The starting design is an antibody Fv against Profilin-A, an actin-binding protein from a flowering plant.

Target sequence: MSWQTYVDEHLMCEIEGHHLTSAAIVGHDGTVWAQSAAFPQFKPEEMTNIMKDFDEPGFLAPTGLFLGPTKYMVIQGEPGAVIRGKKGSGGITVKKTGQALVVGIYDEPMTPGQCNMVVERLGDYLVEQGL

Starting design: VH: QVQLQQSDAELVKPGASVKISCKASGYDLIEEYIHWVKQKPEQGLEWIGYIKPSTGETKYNEKFKGKATLTADKSSSTAYMQLNSLTSEDSAVYFCKMLDPDYWGQGTTLTVSS VL: DIVMTQSQKFMSTSLGNRVSVTCKASQNIYANLAWFQQKPGQSPKTLIYSASFRESGVPDRFTGSGSGTDFTLTINNVQSEDLAEYFCQQDDFYPFTFGGGTKLEIK

The predicted pose of the binder on its target:
């Protein structure tokens, strides 16, 4: 299964009538392995800061999570494993695997729970596969 | 200033229908979702569903399917909830609400009395 | 459906005291919880979103805490205008569900 197939079929899939706004799978170095058409352009330092929070939990909380044009307020995540952010009625979930970051961006009507479920179930599967 | 203005209190007979309105002023509802909430004394709050006025997209709490019908008129920035086959269990205060920006309507009291 | 439980239906306190209103979810909802204040005869007003973040215009004496299944709204330095009913609500999954409410009385 290609990385683009993971994005298109396992991240951008319908869940209870809703979809992520955009999604991507990104290497720990910030290299995009696959992304949906609407995934924002981002700066390399934005991924570096995300990785730093995984290494040093709490790093992003005082300043926020920046990705492309959007700043997310960092909300409760799973230290070293999941970073979650909130912006208005939308948000972001970033799941760390052994080799990659699984990223999902949502807005209303998708709920944070639906986003977390989609992103984290793929991330957990990849971790199980040694990825 | 943004407000969600709901229609006035209603007194209706069992078996009738009622249509409650929720009009946004100072804000354009094109990209927004309007949620509806029922509140009965001692039974608390229940989410009914949402509508996106620009597209007509809806989602309902299963409990209210067949009871409530959500519609909207995007040109007037007004959402509507129709309640059918009214019984005394439908007597409640009904609110409309936006999630972002976070606003509540003032509520519409519905009394179903024989 | 996700059940939200507020075990205390009534609480009584005095001005200036600190009170805590609790809310428990039937499953992990992470931080996807809001707190509402409803004064008699009024619509609800959002106080806290995402478990711990205050809405604009809400006094600092209102704080939210908790994650997972156990959540707390703390009101420091209780004022007379805090006489209200307080509800929690989860927005993790549809249908959105509310706690049964806690009525705060001020002696």
């Amino acid at each position: 299964m290609s990385w683009q197939t993971y994005v298109d079929e396992h991240l951008m899939c319908e869940i209870e009538g809703h979809h992520l706004t955009s999604a991507a799978i990104v290497g720990h170095d910030g290299t995009v392995w696959a992304q949906s058409a609407a995934f924002p352009q981002f700066k390399p330092e934005e991924m570096t800061n995300i990785m730093k929070d995984f290494d040093e939990p709490g790093f992003l909380a005082p300043t926020g999570l920046f990705l492309g044009p959007t700043k997310y307020m960092v909300i409760q995540g799973e230290p070293g494993a999941v970073i979650r952010g909130k912006k208005g009625s939308g948000g972001i979930t970033v799941k760390k695997t052994g080799q990659a970051l699984v990223v999902g961006i949502y807005d209303e009507p998708m709920t944070p729970g639906q986003c977390n479920m989609v992103v984290e179930r793929l991330g957990d599967y990849l971790v199980e596969q040694g990825l | 200033q943004v407000q969600l203005q709901q229609s006035d209190a209603e007194l209706v007979k069992p078996g009738a229908s009622v249509k409650i309105s929720c009009k946004a002023s100072g804000y354009d509802l094109i990209e927004e979702y309007i949620h509806w909430v029922k509140q009965k004394p001692e039974q608390g709050l229940e989410w009914i569903g949402y509508i996106k006025p620009s597209t007509g997209e809806t989602k309902y709490n299963e409990k209210f399917k067949g009871k409530a019908t959500l519609t909207a008129d995007k040109s007037s920035s007004t959402a509507y909830m129709q309640l059918n086959s009214l019984t005394s269990e439908d007597s409640a205060v009904y609110f409309c609400k936006m999630l972002d920006p976070d606003y509540w309507g003032q509520g519409t009291t519905l009394t179903v009395s024989s | 459906d996700i059940v939200m439980t507020q075990s205390q239906k009534f609480m009584s306190t005095s001005l200036g005291n600190r009170v805590s209103v609790t809310c428990k979810a039937s499953q992990n909802i992470y931080a996807n919880l809001a707190w509402f204040q409803q004064k008699p005869g009024q619509s609800p007003k959002t106080l806290i979103y995402s478990a711990s973040f205050r809405e604009s215009g809400v006094p600092d004496r209102f704080t939210g805490s908790g994650s997972g299944t156990d959540f707390t709204l703390t009101i420091n330095n209780v004022q007379s205008e805090d006489l209200a009913e307080y509800f929690c609500q989860q927005d993790d999954f549809y249908p959105f569900t509310f706690g049964g409410g806690t009525k705060l009385e001020i002696k």

Binder residues are marked HC (heavy chain) or LC (light chain), and unmarked residues are the target's. Numbering runs sequentially along each chain. Every structure and binding outcome here is computed, not measured.

The HC sits over Glu108 and Pro109 and reaches His18 and the Gly88–Ser89 loop. The LC lays CDR-L3 along Thr111 and the helix after it, while CDR-L1 meets Arg84 and CDR-L2 covers Met73 and Ile75. This design is the first lead, and each candidate builds on the current lead.

## Candidate 1: LC Asp92

Any binding penalty from LC D92K? Prediction: yes, a large one.

LC Asp92 hydrogen-bonds to Thr111 and Gly113, mostly through its backbone. With lysine, the model cannot place the antibody reliably. The longer, oppositely charged side chain may unsettle this part of CDR-L3.

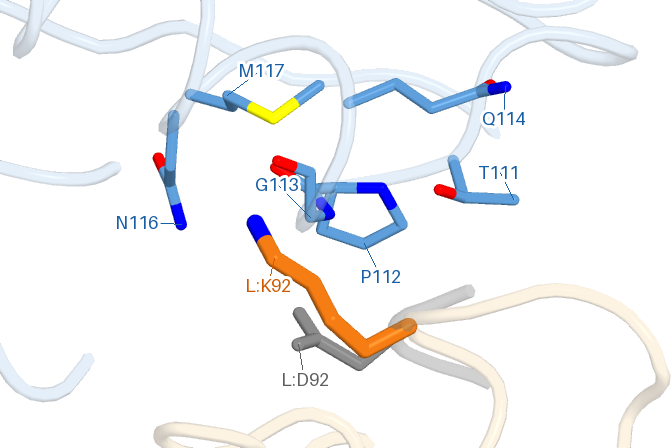
LC D92K laid onto the lead's pose near Thr111 and Gly113, with the old side chain gray, the new one orange and target residues blue. These views use one predicted model apiece and draw its polar contacts as dashes; the discussion ignores those that don't recur across predictions.

## Candidate 2: HC Tyr50

Is binding enhanced by HC Y50H? Prediction: no, greatly diminished.

In CDR-H2, the tyrosine hydrogen-bonds to His18 and rests against Pro109. Histidine yields no dependable pose, perhaps because it is too short to do both jobs.

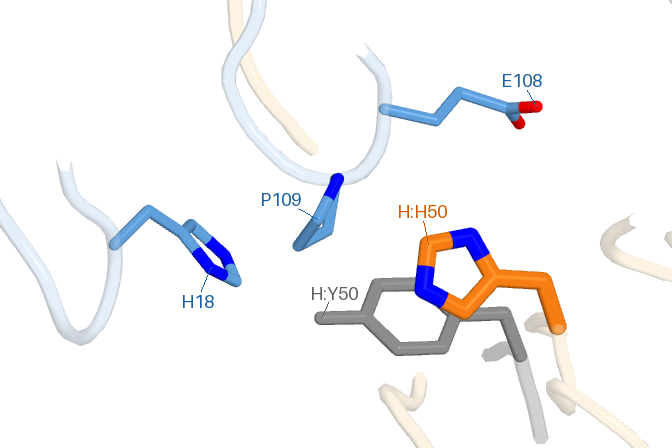
HC Y50H with His18, Glu108 and Pro109.

## Candidate 3: HC Lys52

Is the HC K52L variant a stronger binder than the current lead? Prediction: no, far weaker.

This CDR-H2 lysine has no lasting contact with the target, yet leucine leaves the pose uncertain. The contacts don't explain the loss.

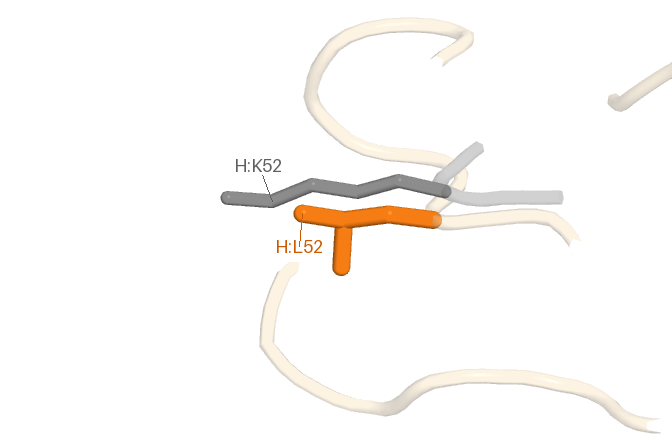
HC K52L laid onto the lead's pose, with no target residue close enough to draw.

## Candidate 4: LC Tyr30

Does LC Y30D weaken or strengthen binding? Prediction: it strengthens it greatly.

The CDR-L1 tyrosine leans against Arg84, whereas aspartate forms a salt bridge with it. That pairing apparently outweighs any repulsion from nearby Glu78. This candidate becomes the current lead.

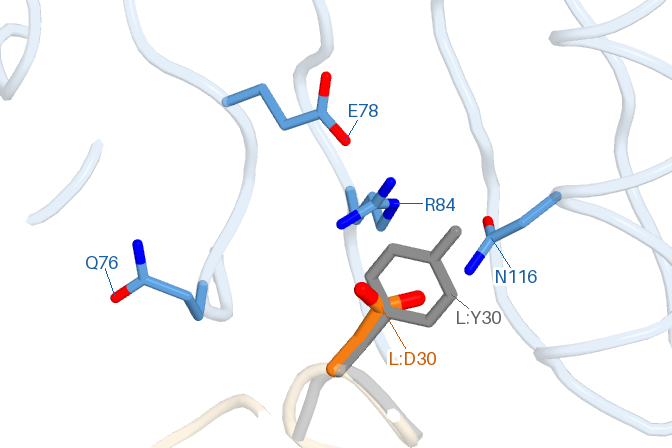
LC Y30D with Gln76, Glu78 and Arg84.

## Candidate 5: LC Phe96

Is LC F96L affinity-enhancing, affinity-reducing or neutral? Prediction: affinity-enhancing.

The phenylalanine touches Thr111, while leucine makes no consistent target contact. Elsewhere, LC Asp91 gains packing against Pro112, and LC Asp92 loses a hydrogen bond to Gly113. A smaller side chain may let CDR-L3 settle differently, and the substitution is kept.

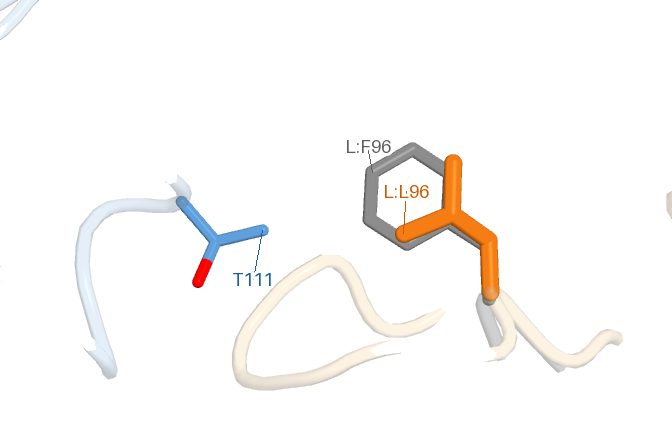
LC F96L beside Thr111.

## Candidate 6: LC Phe53

Is the LC F53Y version a better binder than the current lead? Prediction: no, a much poorer one.

Both rings cover Met73 and Ile75, and tyrosine adds a hydrogen bond to the Val74 backbone. HC Lys59 also gains one to the Glu16 backbone, while LC Tyr49 shifts from Lys86 to Met73. These contacts don't account for the drop, though a hydroxyl may be costly to bury on this hydrophobic patch.

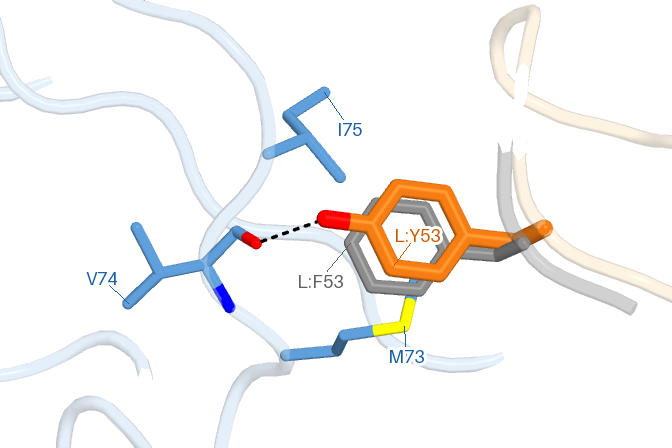
LC F53Y with Met73, Val74 and Ile75.

## Candidate 7: LC Tyr94

Any binding penalty from LC Y94R? Prediction: yes, a heavy one.

This CDR-L3 tyrosine lies against His18, Pro109 and Thr111 and hydrogen-bonds to the Pro109 backbone. Arginine gives no trustworthy pose, probably because a flexible, charged chain cannot replace the ring's fit.

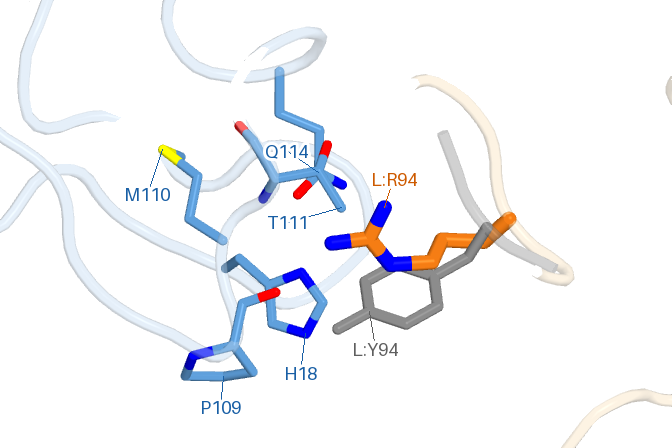
LC Y94R laid onto the lead's pose near His18, Pro109 and Thr111.

## Candidate 8: LC Asp92 and Tyr94

Is binding enhanced by LC D92E together with LC Y94R? Prediction: no, sharply diminished.

The antibody adopts a different pose. LC Glu92 forms a salt bridge with the target's Lys52, and LC Arg94 hydrogen-bonds to the backbone of the target's Phe59. These bonds seem a poor trade for the old hold on Pro109 through Gly113. LC Y94R is already damaging alone, so the effect of LC D92E remains unknown.

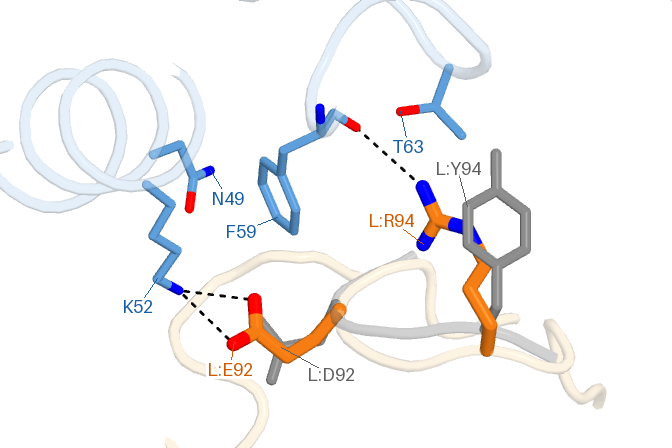
LC D92E and Y94R near the target's Lys52 and Phe59, with the old binder laid onto the new pose.

## Candidate 9: LC Phe93

Is the LC F93Q variant a stronger binder than the current lead? Prediction: no, much weaker.

The phenylalanine spreads across Gly113, Gln114 and Met117 on the helix, but glutamine only grazes Thr111. This surface appears to need a broad nonpolar partner.

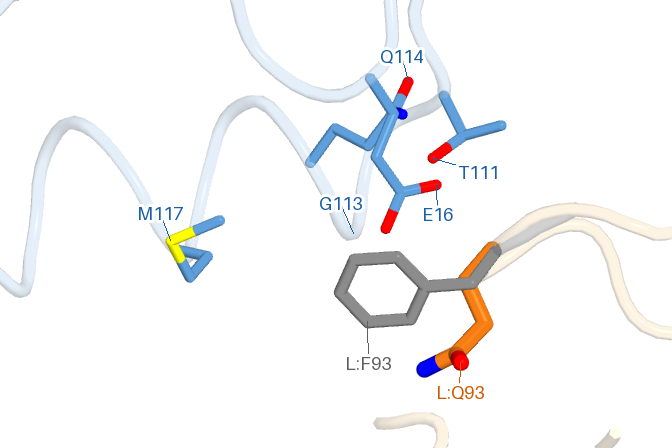
LC F93Q with Thr111, Gly113, Gln114 and Met117.

## Candidate 10: LC Ser50

Does LC S50N weaken or strengthen binding? Prediction: it weakens it severely.

Serine and asparagine both touch Ile75 from CDR-L2, and neighboring LC Tyr49 moves from Lys86 to Met73. The larger polar group may crowd the site, but the contacts offer no clear cause.

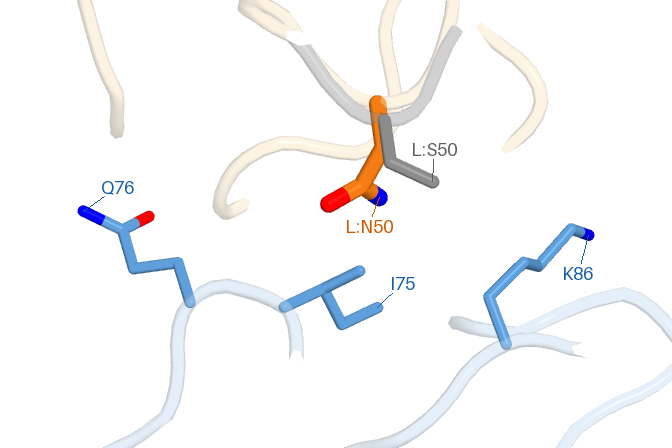
LC S50N with Ile75, Gln76 and Lys86.

## Candidate 11: HC Leu99

Is HC L99R affinity-enhancing, affinity-reducing or neutral? Prediction: affinity-enhancing.

In CDR-H3, arginine packs against Glu108 as leucine did, with no salt bridge, and brings its positive charge close to Lys86. Leucine may simply be a poor match for these charged surroundings. This candidate takes over as the current lead.

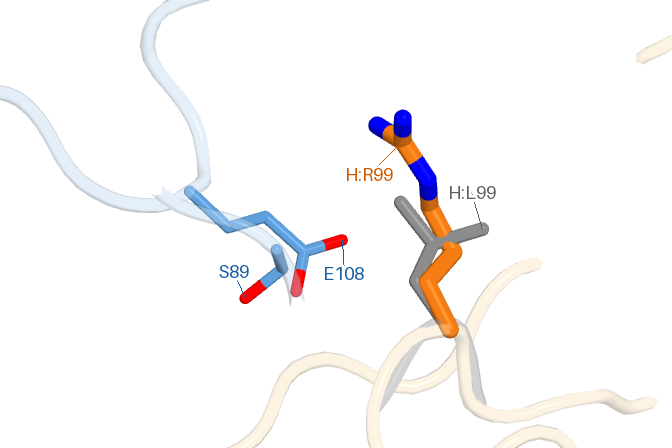
HC L99R with Ser89 and Glu108.

## Candidate 12: HC Glu32 and LC Tyr49

Is the version with HC E32K and LC Y49F a better binder than the current lead? Prediction: yes, it's the better binder.

HC position 32, in CDR-H1, makes no persistent target contact as either residue. At LC framework position 49, tyrosine contacts Lys86, while phenylalanine meets Met73, a natural nonpolar partner. Neither substitution is tested alone, so neither can claim the gain. Both are carried forward.

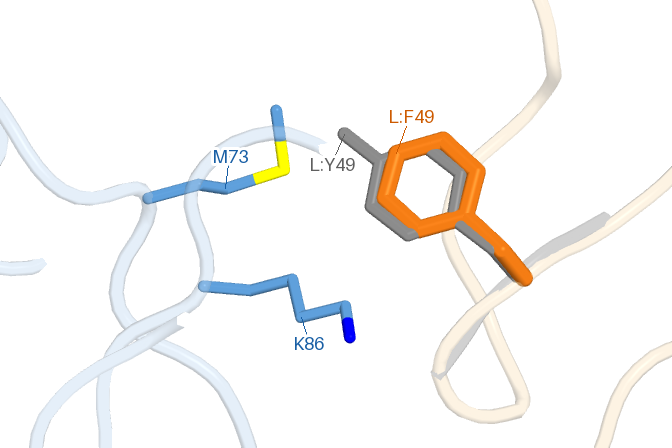
LC Y49F with Met73 and Lys86.

## Candidate 13: HC Tyr33

Any binding penalty from HC Y33F? Prediction: none, and no bonus either.

Either ring rests on Glu108 and Pro109 from CDR-H1, suggesting that the hydroxyl adds little. The current lead keeps its tyrosine.

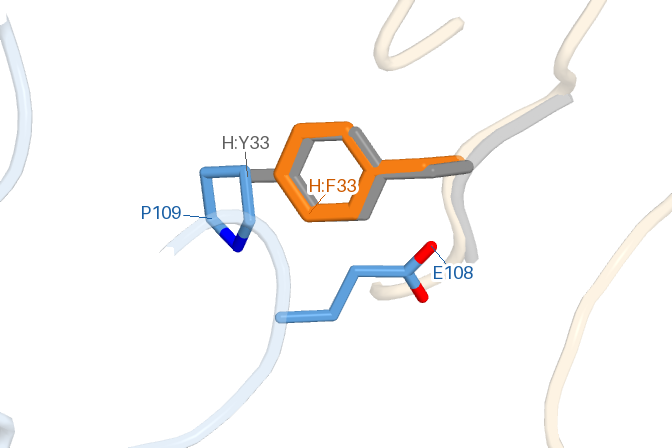
HC Y33F with Glu108 and Pro109.

## Candidate 14: HC Arg99

Is binding enhanced by HC R99G? Prediction: no, essentially unaltered.

Glycine gives up the packing against Glu108 but also removes the like charge near Lys86. The two effects may cancel, or the earlier gain may have come mainly from losing leucine. Arginine stays.

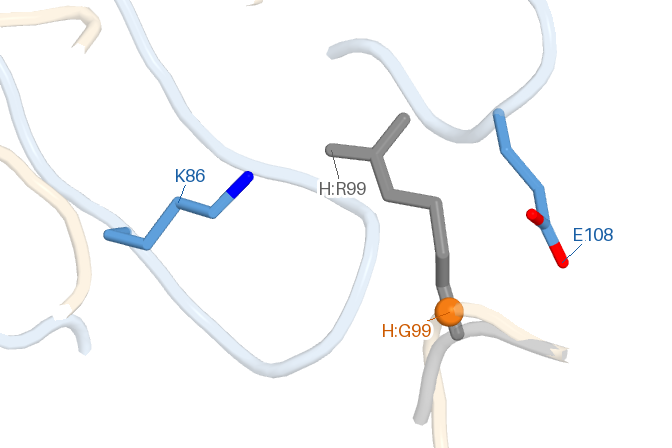
HC R99G with Lys86 and Glu108.

## The final design

Candidate 12 is the best overall, combining HC E32K and L99R with LC Y30D, Y49F and F96L. It has a confidently modeled interface and is predicted to bind far better than the starting design.

Final design: VH: QVQLQQSDAELVKPGASVKISCKASGYDLIEKYIHWVKQKPEQGLEWIGYIKPSTGETKYNEKFKGKATLTADKSSSTAYMQLNSLTSEDSAVYFCKMRDPDYWGQGTTLTVSS VL: DIVMTQSQKFMSTSLGNRVSVTCKASQNIDANLAWFQQKPGQSPKTLIFSASFRESGVPDRFTGSGSGTDFTLTINNVQSEDLAEYFCQQDDFYPLTFGGGTKLEIK

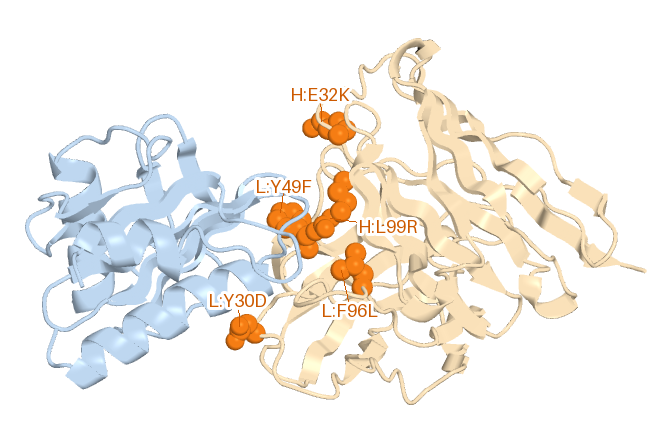
The final complex, with the target pale blue, the binder pale orange and side chains that differ from the start as orange spheres.

## What this target wants

The predictions favor aromatic rings over the surface from Pro109 to Met117: tyrosines at HC 50 and LC 94, which also reach His18, phenylalanine at LC 93, and either of the two at HC 33. They favor aspartate at LC 30 to pair with Arg84, and keeping LC Asp92 beside Thr111 and Gly113.

Around Met73 and Ile75, the modeled preference is for phenylalanine at LC 53 and a small serine at LC 50. Leucine beats phenylalanine at LC 96, and HC 99 accepts arginine or glycine. HC Lys32 and LC Phe49 are supported only as a pair.

The predictions argue against positive charge at LC 92 or 94, glutamine at LC 93, histidine at HC 50 and added polar bulk near Ile75. They also favor retaining HC Lys52, even though it makes no lasting contact with the target.